Student: Which surface does this 66-residue minibinder cover on its target, a DNA-binding response regulator from Cytophagales?

Target: MTHLLLADDHQMILDGLKALLAHEPDLLIMGEAHTGLEVIELANRHAEVLQIIILDINMPGQDGIQTTRYLRKHFPSIRILILSMYNNPVFIRSLMQEGISGYVLKNTGKDELLQAITNISGGSNYFSTEITHLLIPTTKNQQAFPESQLTKRELEILRLLAQGHTTVTIADQLFLSTYTVDTHRKNILSKLNLKNTPALVKYAMEKGLADFKI

Starting binder: MSKIEKEFRRQSEKFEKLFEKYRRKARKNGGKPPDPEDYQRFTDAFWSFWRYLFEYRQYKEEKRLQ

Predicted starting complex, target first:
């Protein structure tokens, strides 16, 4: 019997997932969470028996990486399966670094979700060939996702610039000199083939990078 | 109303009707799926609805940040 928690802020998604999984005899849905705080509360309440959290990373206003990081730190025995529409290697790689057990693209259907749950219940991870191919730095992938070439520090600076922070503020937050922040900004612009900071902000917003703590 | 908002509303209504019909059939069958074709129609509609919800959320978030 595999004990699951479902997390999504949209009740119709939670209801649909329950109906999708209703006839799987080895699964027990112990609860539903609508926010990252509710996920943490339920994980704490059920820490001894909860085995898998199925986490929808696409919830608005919800920092899925921060929620994942918290769960991995405080509840390391609980396995995390991410459901996402994001196929950008930046998001996938960041979540994998936090120690998730699986990542399923929402467009792949029920069979992949069940396979992921089965693998994770058995102590294995689930990352499909589609997911692992997105992480390979091919010319096609680098053209589609040039931000995947950015370093972790460059991604942090990109995000803060997109949120409207100044060079001085970023330098203070990251414990860097303003010279170093400017150097990183110039490198980001070069790697993304962008002309200036306003173009960089627009790019980050279009790619969903502005709202996302890495 | 934007194209994305209109399409999300349409897909949400389509899924709600199909899901309610599916749940009624399942209730008549003791809570078990009514048949494989109905289950497949439900799952296809559910994943499609989820895609439109994602697109709608992206649109709303981009608009909020402006």
């Amino acid at each position: 019997m595999t004990h699951l928690l479902l997390a999504d802020d949209h009740q119709m998604i939670l209801d649909g997932l329950k109906a999708l999984l209703a006839h799987e005899p080895d699964l027990l849905i112990m609860g539903e969470a609508h926010t990252g705080l509710e996920v943490i509360e339920l994980a704490n309440r059920h820490a001894e028996v909860l085995q898998i959290i199925i986490l929808d990373i696409n919830m608005p206003g919800q920092d899925g990486i921060q929620t994942t990081r918290y769960l991995r730190k405080h509840f390391p025995s609980i396995r995390i399966l991410i459901l996402s529409m994001y196929n950008n290697p930046v998001f996938i790689r960041s979540l994998m670094q936090e120690g998730i057990s699986g990542y399923v693209l929402k467009n792949t259907g029920k069979d992949e979700l069940l396979q992921a749950i089965t693998n994770i219940s058995g102590g294995s991870n689930y990352f499909s060939t589609e997911i692992t191919h997105l992480l390979i730095p091919t010319t096609k992938n680098q053209q589609a996702f040039p931000e995947s070439q950015l370093t972790k520090r460059e991604l942090e600076i990109l995000r803060l610039l997109a949120q409207g922070h100044t060079t001085v503020t970023i330098a203070d937050q990251l414990f860097l000199s303003t010279y170093t922040v400017d150097t990183h900004r110039k490198n980001i612009l070069s790697k993304l083939n962008l002309k200036n900071t306003p173009a960089l902000v627009k790019y980050a917003m279009e790619k969903g990078l502005a709202d996302f703590k890495i | 109303m934007s194209k994305i908002e209109k399409e999300f509303r349409r897909q949400s209504e389509k899924f709600e009707k199909l899901f309610e019909k599916y749940r009624r059939k399942a209730r008549k069958n003791g809570g078990k799926p009514p048949d494989p074709e109905d289950y497949q129609r439900f799952t296809d509609a559910f994943w499609s609805f989820w895609r439109y919800l994602f697109e709608y959320r992206q649109y709303k978030e981009e608009k909020r940040l402006q």

Tutor: Its two helices cover a largely nonpolar helix, target M12 to L20, and neighbouring loops. All structures and binding outcomes here are computed predictions, not measurements. Each variant builds on the baseline, the best design so far.

Student: Binder Q40 has no steady contact, while R57 pairs with target D9 and touches P60. Is the Q40D/R57K variant a stronger binder?

Tutor: Yes, it is predicted stronger and becomes the baseline. K57 keeps the salt bridge, D40 has no steady partner, and binder F46 and W47 gain target L20. Neither replacement can be credited alone.

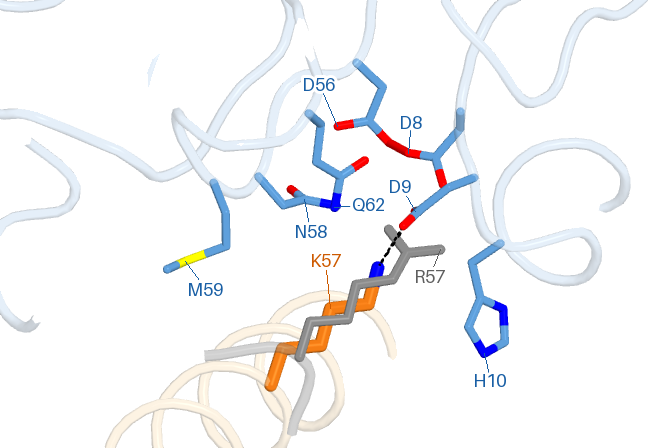
R57K near target D9, with the old side chain gray, the new orange and target residues blue. Here and below, any dashes link polar atoms that lie close in one sampled model; the text goes by what most predictions agree on, which may be fewer bonds.

Student: Binder E16 touches target M12, F42 covers target G16, A19 and L20, and F49 meets target M12 and I13. Is E16R/F42V/F49M harmful or helpful?

Tutor: Very harmful, by prediction, with no reliable placement. Losing both rings probably strips packing from the target helix.

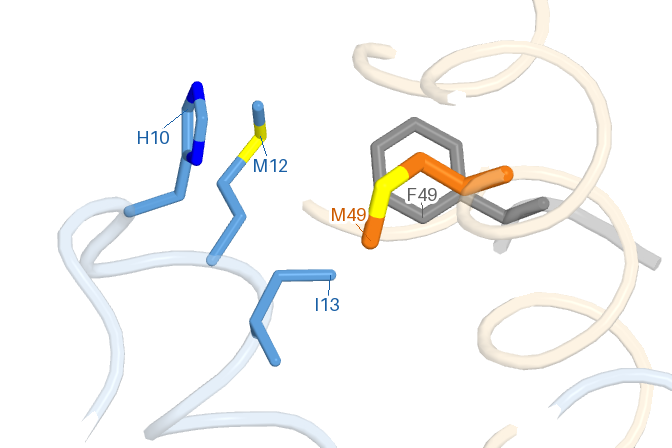
F49M beside target H10, M12 and I13.

Student: Binder A26 has no steady contact; W50 rests against target I13 and L83. Would A26V/W50M improve our hit?

Tutor: Yes, a predicted improvement, and both carry forward. M50 meets target I13 and K106, V26 stays off the target, and binder D40, T43 and W47 gain target K110, D40 through a salt bridge. Flexible methionine may let the second helix settle better.

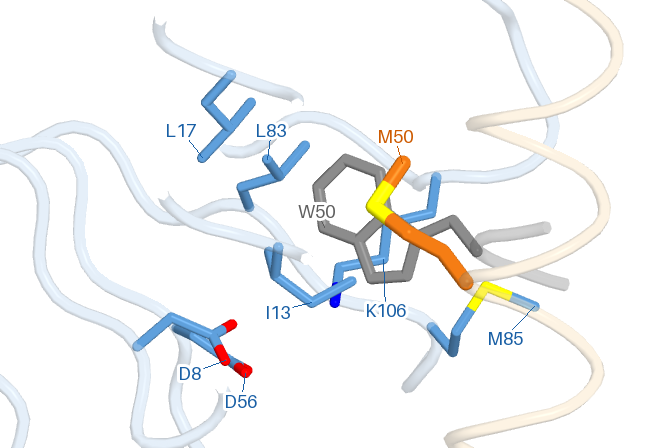
W50M among target I13, L83 and K106.

Student: Binder loop residue K32 grazes target H23. Y39 lies against target L20 and K110, hydrogen-bonding to L20's backbone. How does K32V/Y39Q alter recognition?

Tutor: Predicted recognition worsens sharply, leaving no dependable pose. Glutamine may be unable to reproduce tyrosine's combined reach and packing.

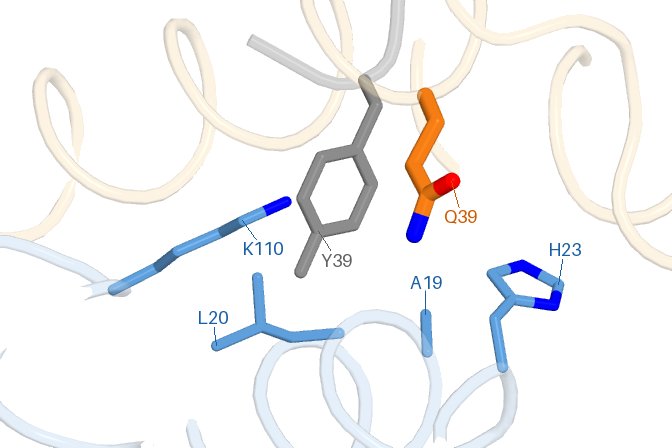
Y39Q near target L20, H23 and K110.

Student: Binder R51 contacts target M85, and L53 target H10 and I13. Changing Y39 too, what should Y39D/R51S/L53K do to binding?

Tutor: Probably weaken it. S51 keeps its contact, D39 pairs with target K110, and K53 with target D8 and D9. But the binder shifts, and its D40, T43 and W47 lose K110. The new salt bridges apparently don't repay that loss.

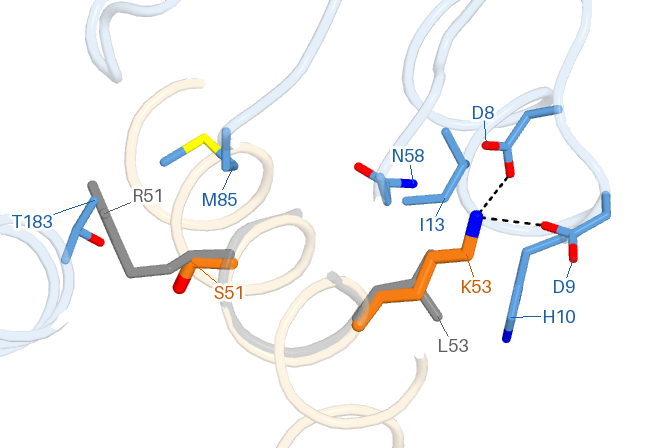
L53K and R51S near target D8, D9 and M85, with the old binder overlaid on the new pose.

Student: Binder F19 spans target M12, D15, G16 and A19; L65 touches target M205. Is F19R/L65I a stronger binder?

Tutor: No, it is predicted far weaker, with no convincing pose. Glycine leaves a shallow patch on the target helix that probably suits a ring better than charged arginine.

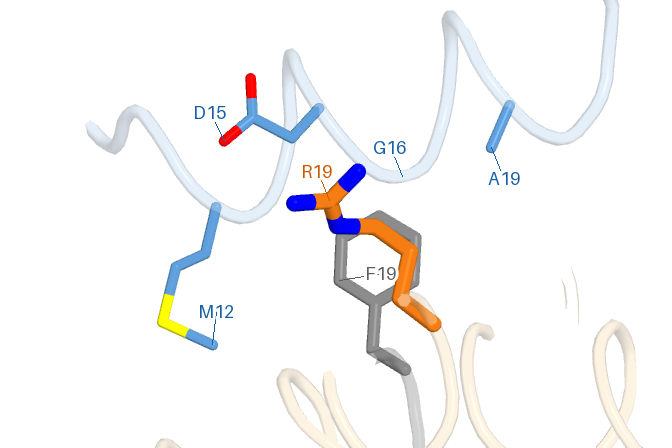
F19R beside target M12, D15, G16 and A19.

Student: Binder F46 covers target I13, G16, L17 and L20; W47, target K106, G109 and K110; and F54, target M85 and Y86. Does F46Y/W47Q/F54Y harm or help?

Tutor: It greatly harms the modelled complex, whose arrangement becomes uncertain. All three add polarity, which may be costly to bury.

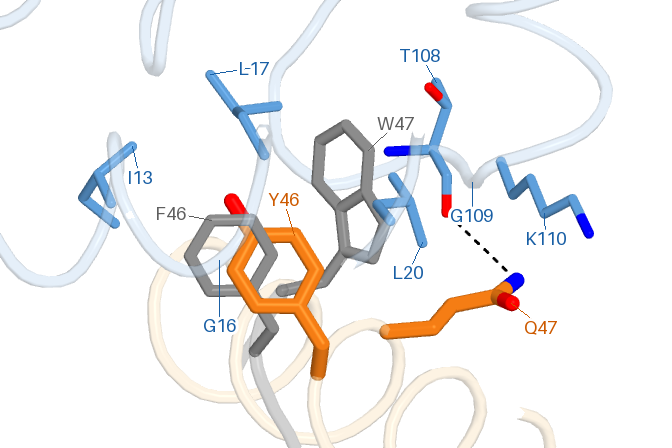
W47Q and F46Y near target L17, L20 and K110.

Student: Binder E16 touches target M12, and E62 brushes target E206. Would swapping the baseline for E16D/E62D be an improvement?

Tutor: No, a predicted setback. D16 keeps M12 and D62 has no steady partner; these contacts hardly explain the decline.

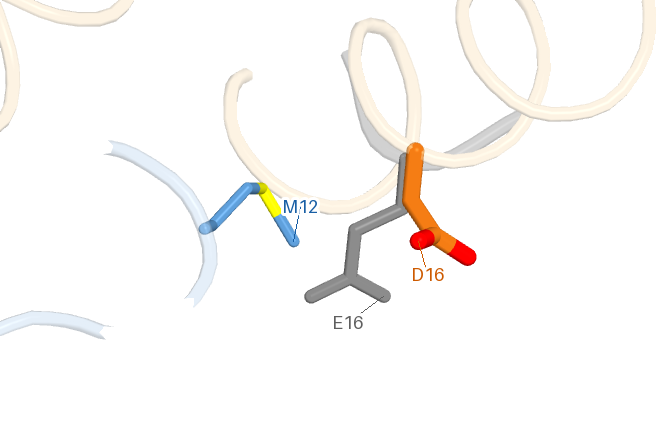
E16D beside target M12.

Student: Binder W47 lies along target K106, G109 and K110, while E61 grazes target M205. How does W47S/E61V alter recognition?

Tutor: Modelled recognition worsens. V61 rests on M205, but S47 only skims G109, and binder F19 loses target M12. Serine is probably too small to replace the ring.

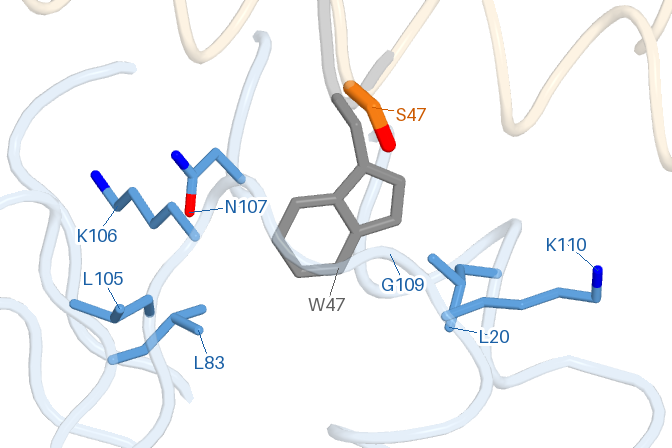
W47S near target K106, G109 and K110.

Student: Binder D40 and W47 both contact target K110. What would you expect D40E/W47Y to do to binding strength?

Tutor: Probably nothing, so the baseline stays. E40 keeps the salt bridge. Y47 retains tryptophan's contacts, reaches target L20 and hydrogen-bonds to the backbone of G109 and K110, while binder F46 loses L20. Another ring seems acceptable, but extra hydrogen bonds need not bring a net gain.

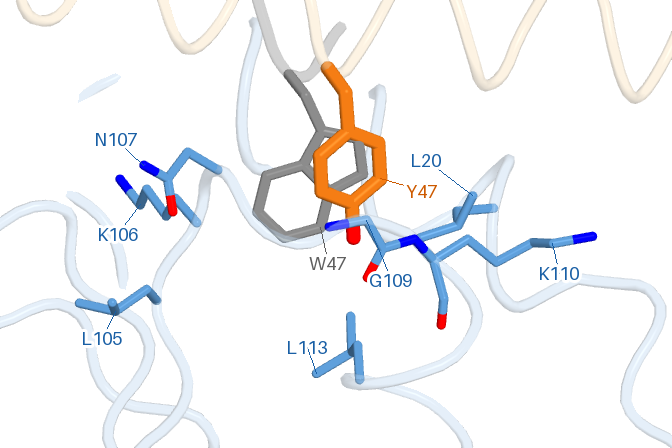
W47Y among target L20, G109 and K110.

Student: Binder F15 leans on target M12, and L53 on target H10 and I13. Does F15W/L53M bind more strongly?

Tutor: No, predicted binding is far weaker. W15 only grazes target M12 and G16, M53 loses I13, and binder F19 loses M12 and G16, although K57 gains target H10. Bulky tryptophan may disturb the first helix's fit.

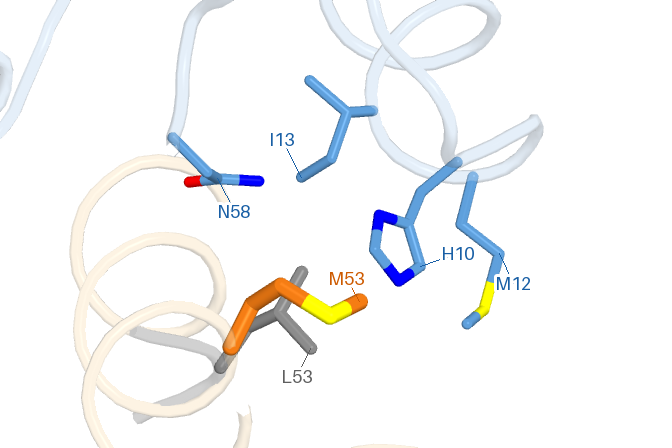
L53M near target H10 and I13.

Student: Binder Y22 brushes target H23, L53 meets target H10 and I13, and L65 target M205. Is Y22R/L53S/L65E harmful or helpful?

Tutor: It is predicted to be very harmful, with no trustworthy pose. Making both leucines polar probably removes useful hydrophobic contact.

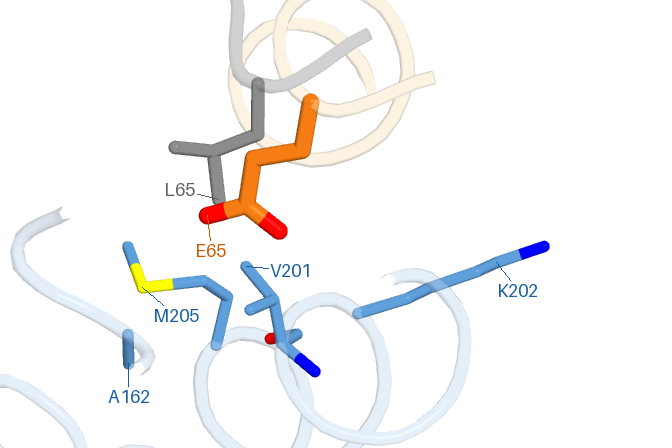
L65E near target M205, with the variant overlaid on the earlier pose.

Student: Binder F19 covers the patch around target G16, and R51 touches target M85. Would F19N/R51K improve our hit?

Tutor: No, a large computed setback, with placement uncertain. Since lysine preserves the charge, the lost ring is the likelier cause.

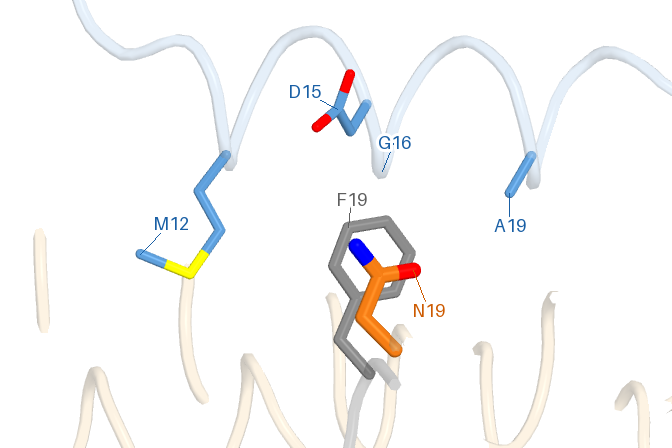
F19N beside target M12, D15, G16 and A19.

Student: Binder W47 lies over target K106, G109 and K110, F54 meets target M85 and Y86, and E61 skims target M205. How does W47D/F54N/E61F alter recognition?

Tutor: It worsens in the prediction. D47 keeps only G109, N54 touches M85 and K106, and F61 reaches M85. Binder Y39 loses K110, and K57 nears the like-charged target K106. Lost aromatic packing plausibly outweighs the added ring.

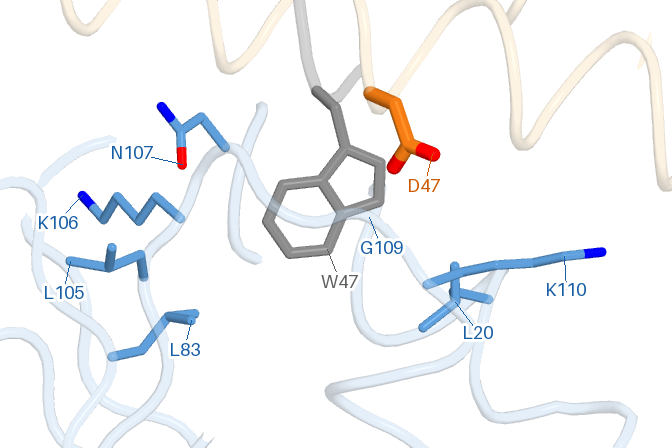
W47D near target K106, G109 and K110.

Student: Binder E16 touches target M12, F46 spans target I13, G16, L17 and L20, and W47 covers the region around target G109. What should E16A/F46L/W47F do to binding?

Tutor: Probably strengthen it, so all three are kept. A16 retains M12, L46 holds just G16 and L17, and F47 adds target L113 to tryptophan's contacts, though binder F19 loses M12. Smaller nonpolar side chains may fit together better, but their contributions can't be separated.

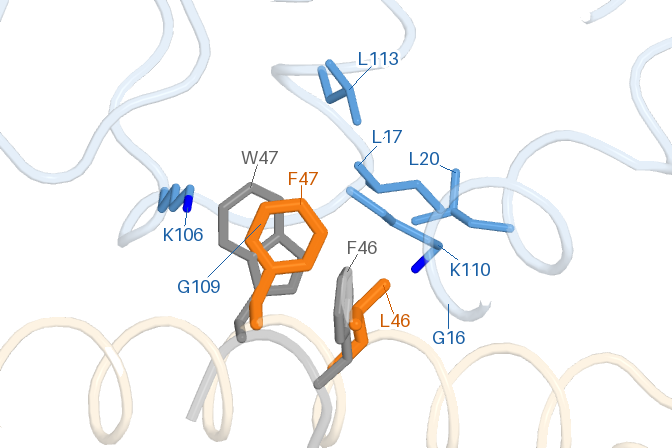
W47F and F46L among target G16, L17, K110 and L113.

Student: Which design is best overall?

Tutor: That one, carrying E16A/A26V/Q40D/F46L/W47F/W50M/R57K. It is predicted to bind far better than the start, with a confidently modelled interface.

Final binder: MSKIEKEFRRQSEKFAKLFEKYRRKVRKNGGKPPDPEDYDRFTDALFSFMRYLFEYKQYKEEKRLQ

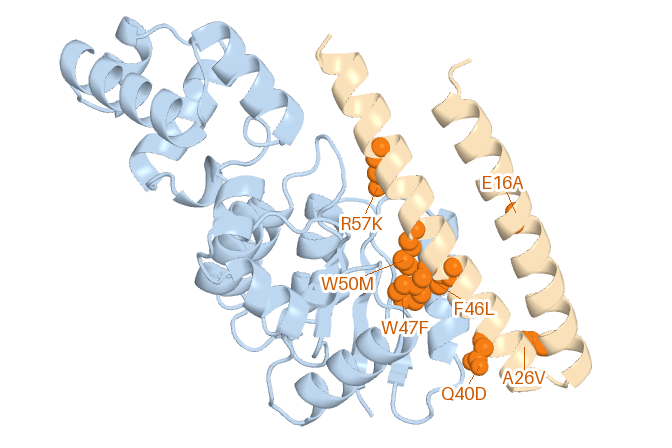
The final complex, with the target pale blue, the binder pale orange and changed side chains as orange spheres.

Student: What does this target want from a binder?

Tutor: The predictions favor nonpolar cover for its helix: rings at binder 15, 19, 42 and 49, leucines at 46 and 53, and methionine at 50. Around that core, they favor tyrosine at 39 for target L20, a ring at 47 by target G109, and phenylalanine at 54 against target M85 and Y86. Charge suits the edges, with an acid at binder 40 for target K110 and a base at 57 for target D9.

The replacements come in groups, so single-position lessons are inferences. Still, the predictions argue against small polar residues at 47, polar ones at 19 or 53, extra bulk at 15, and trading established packing for new salt bridges.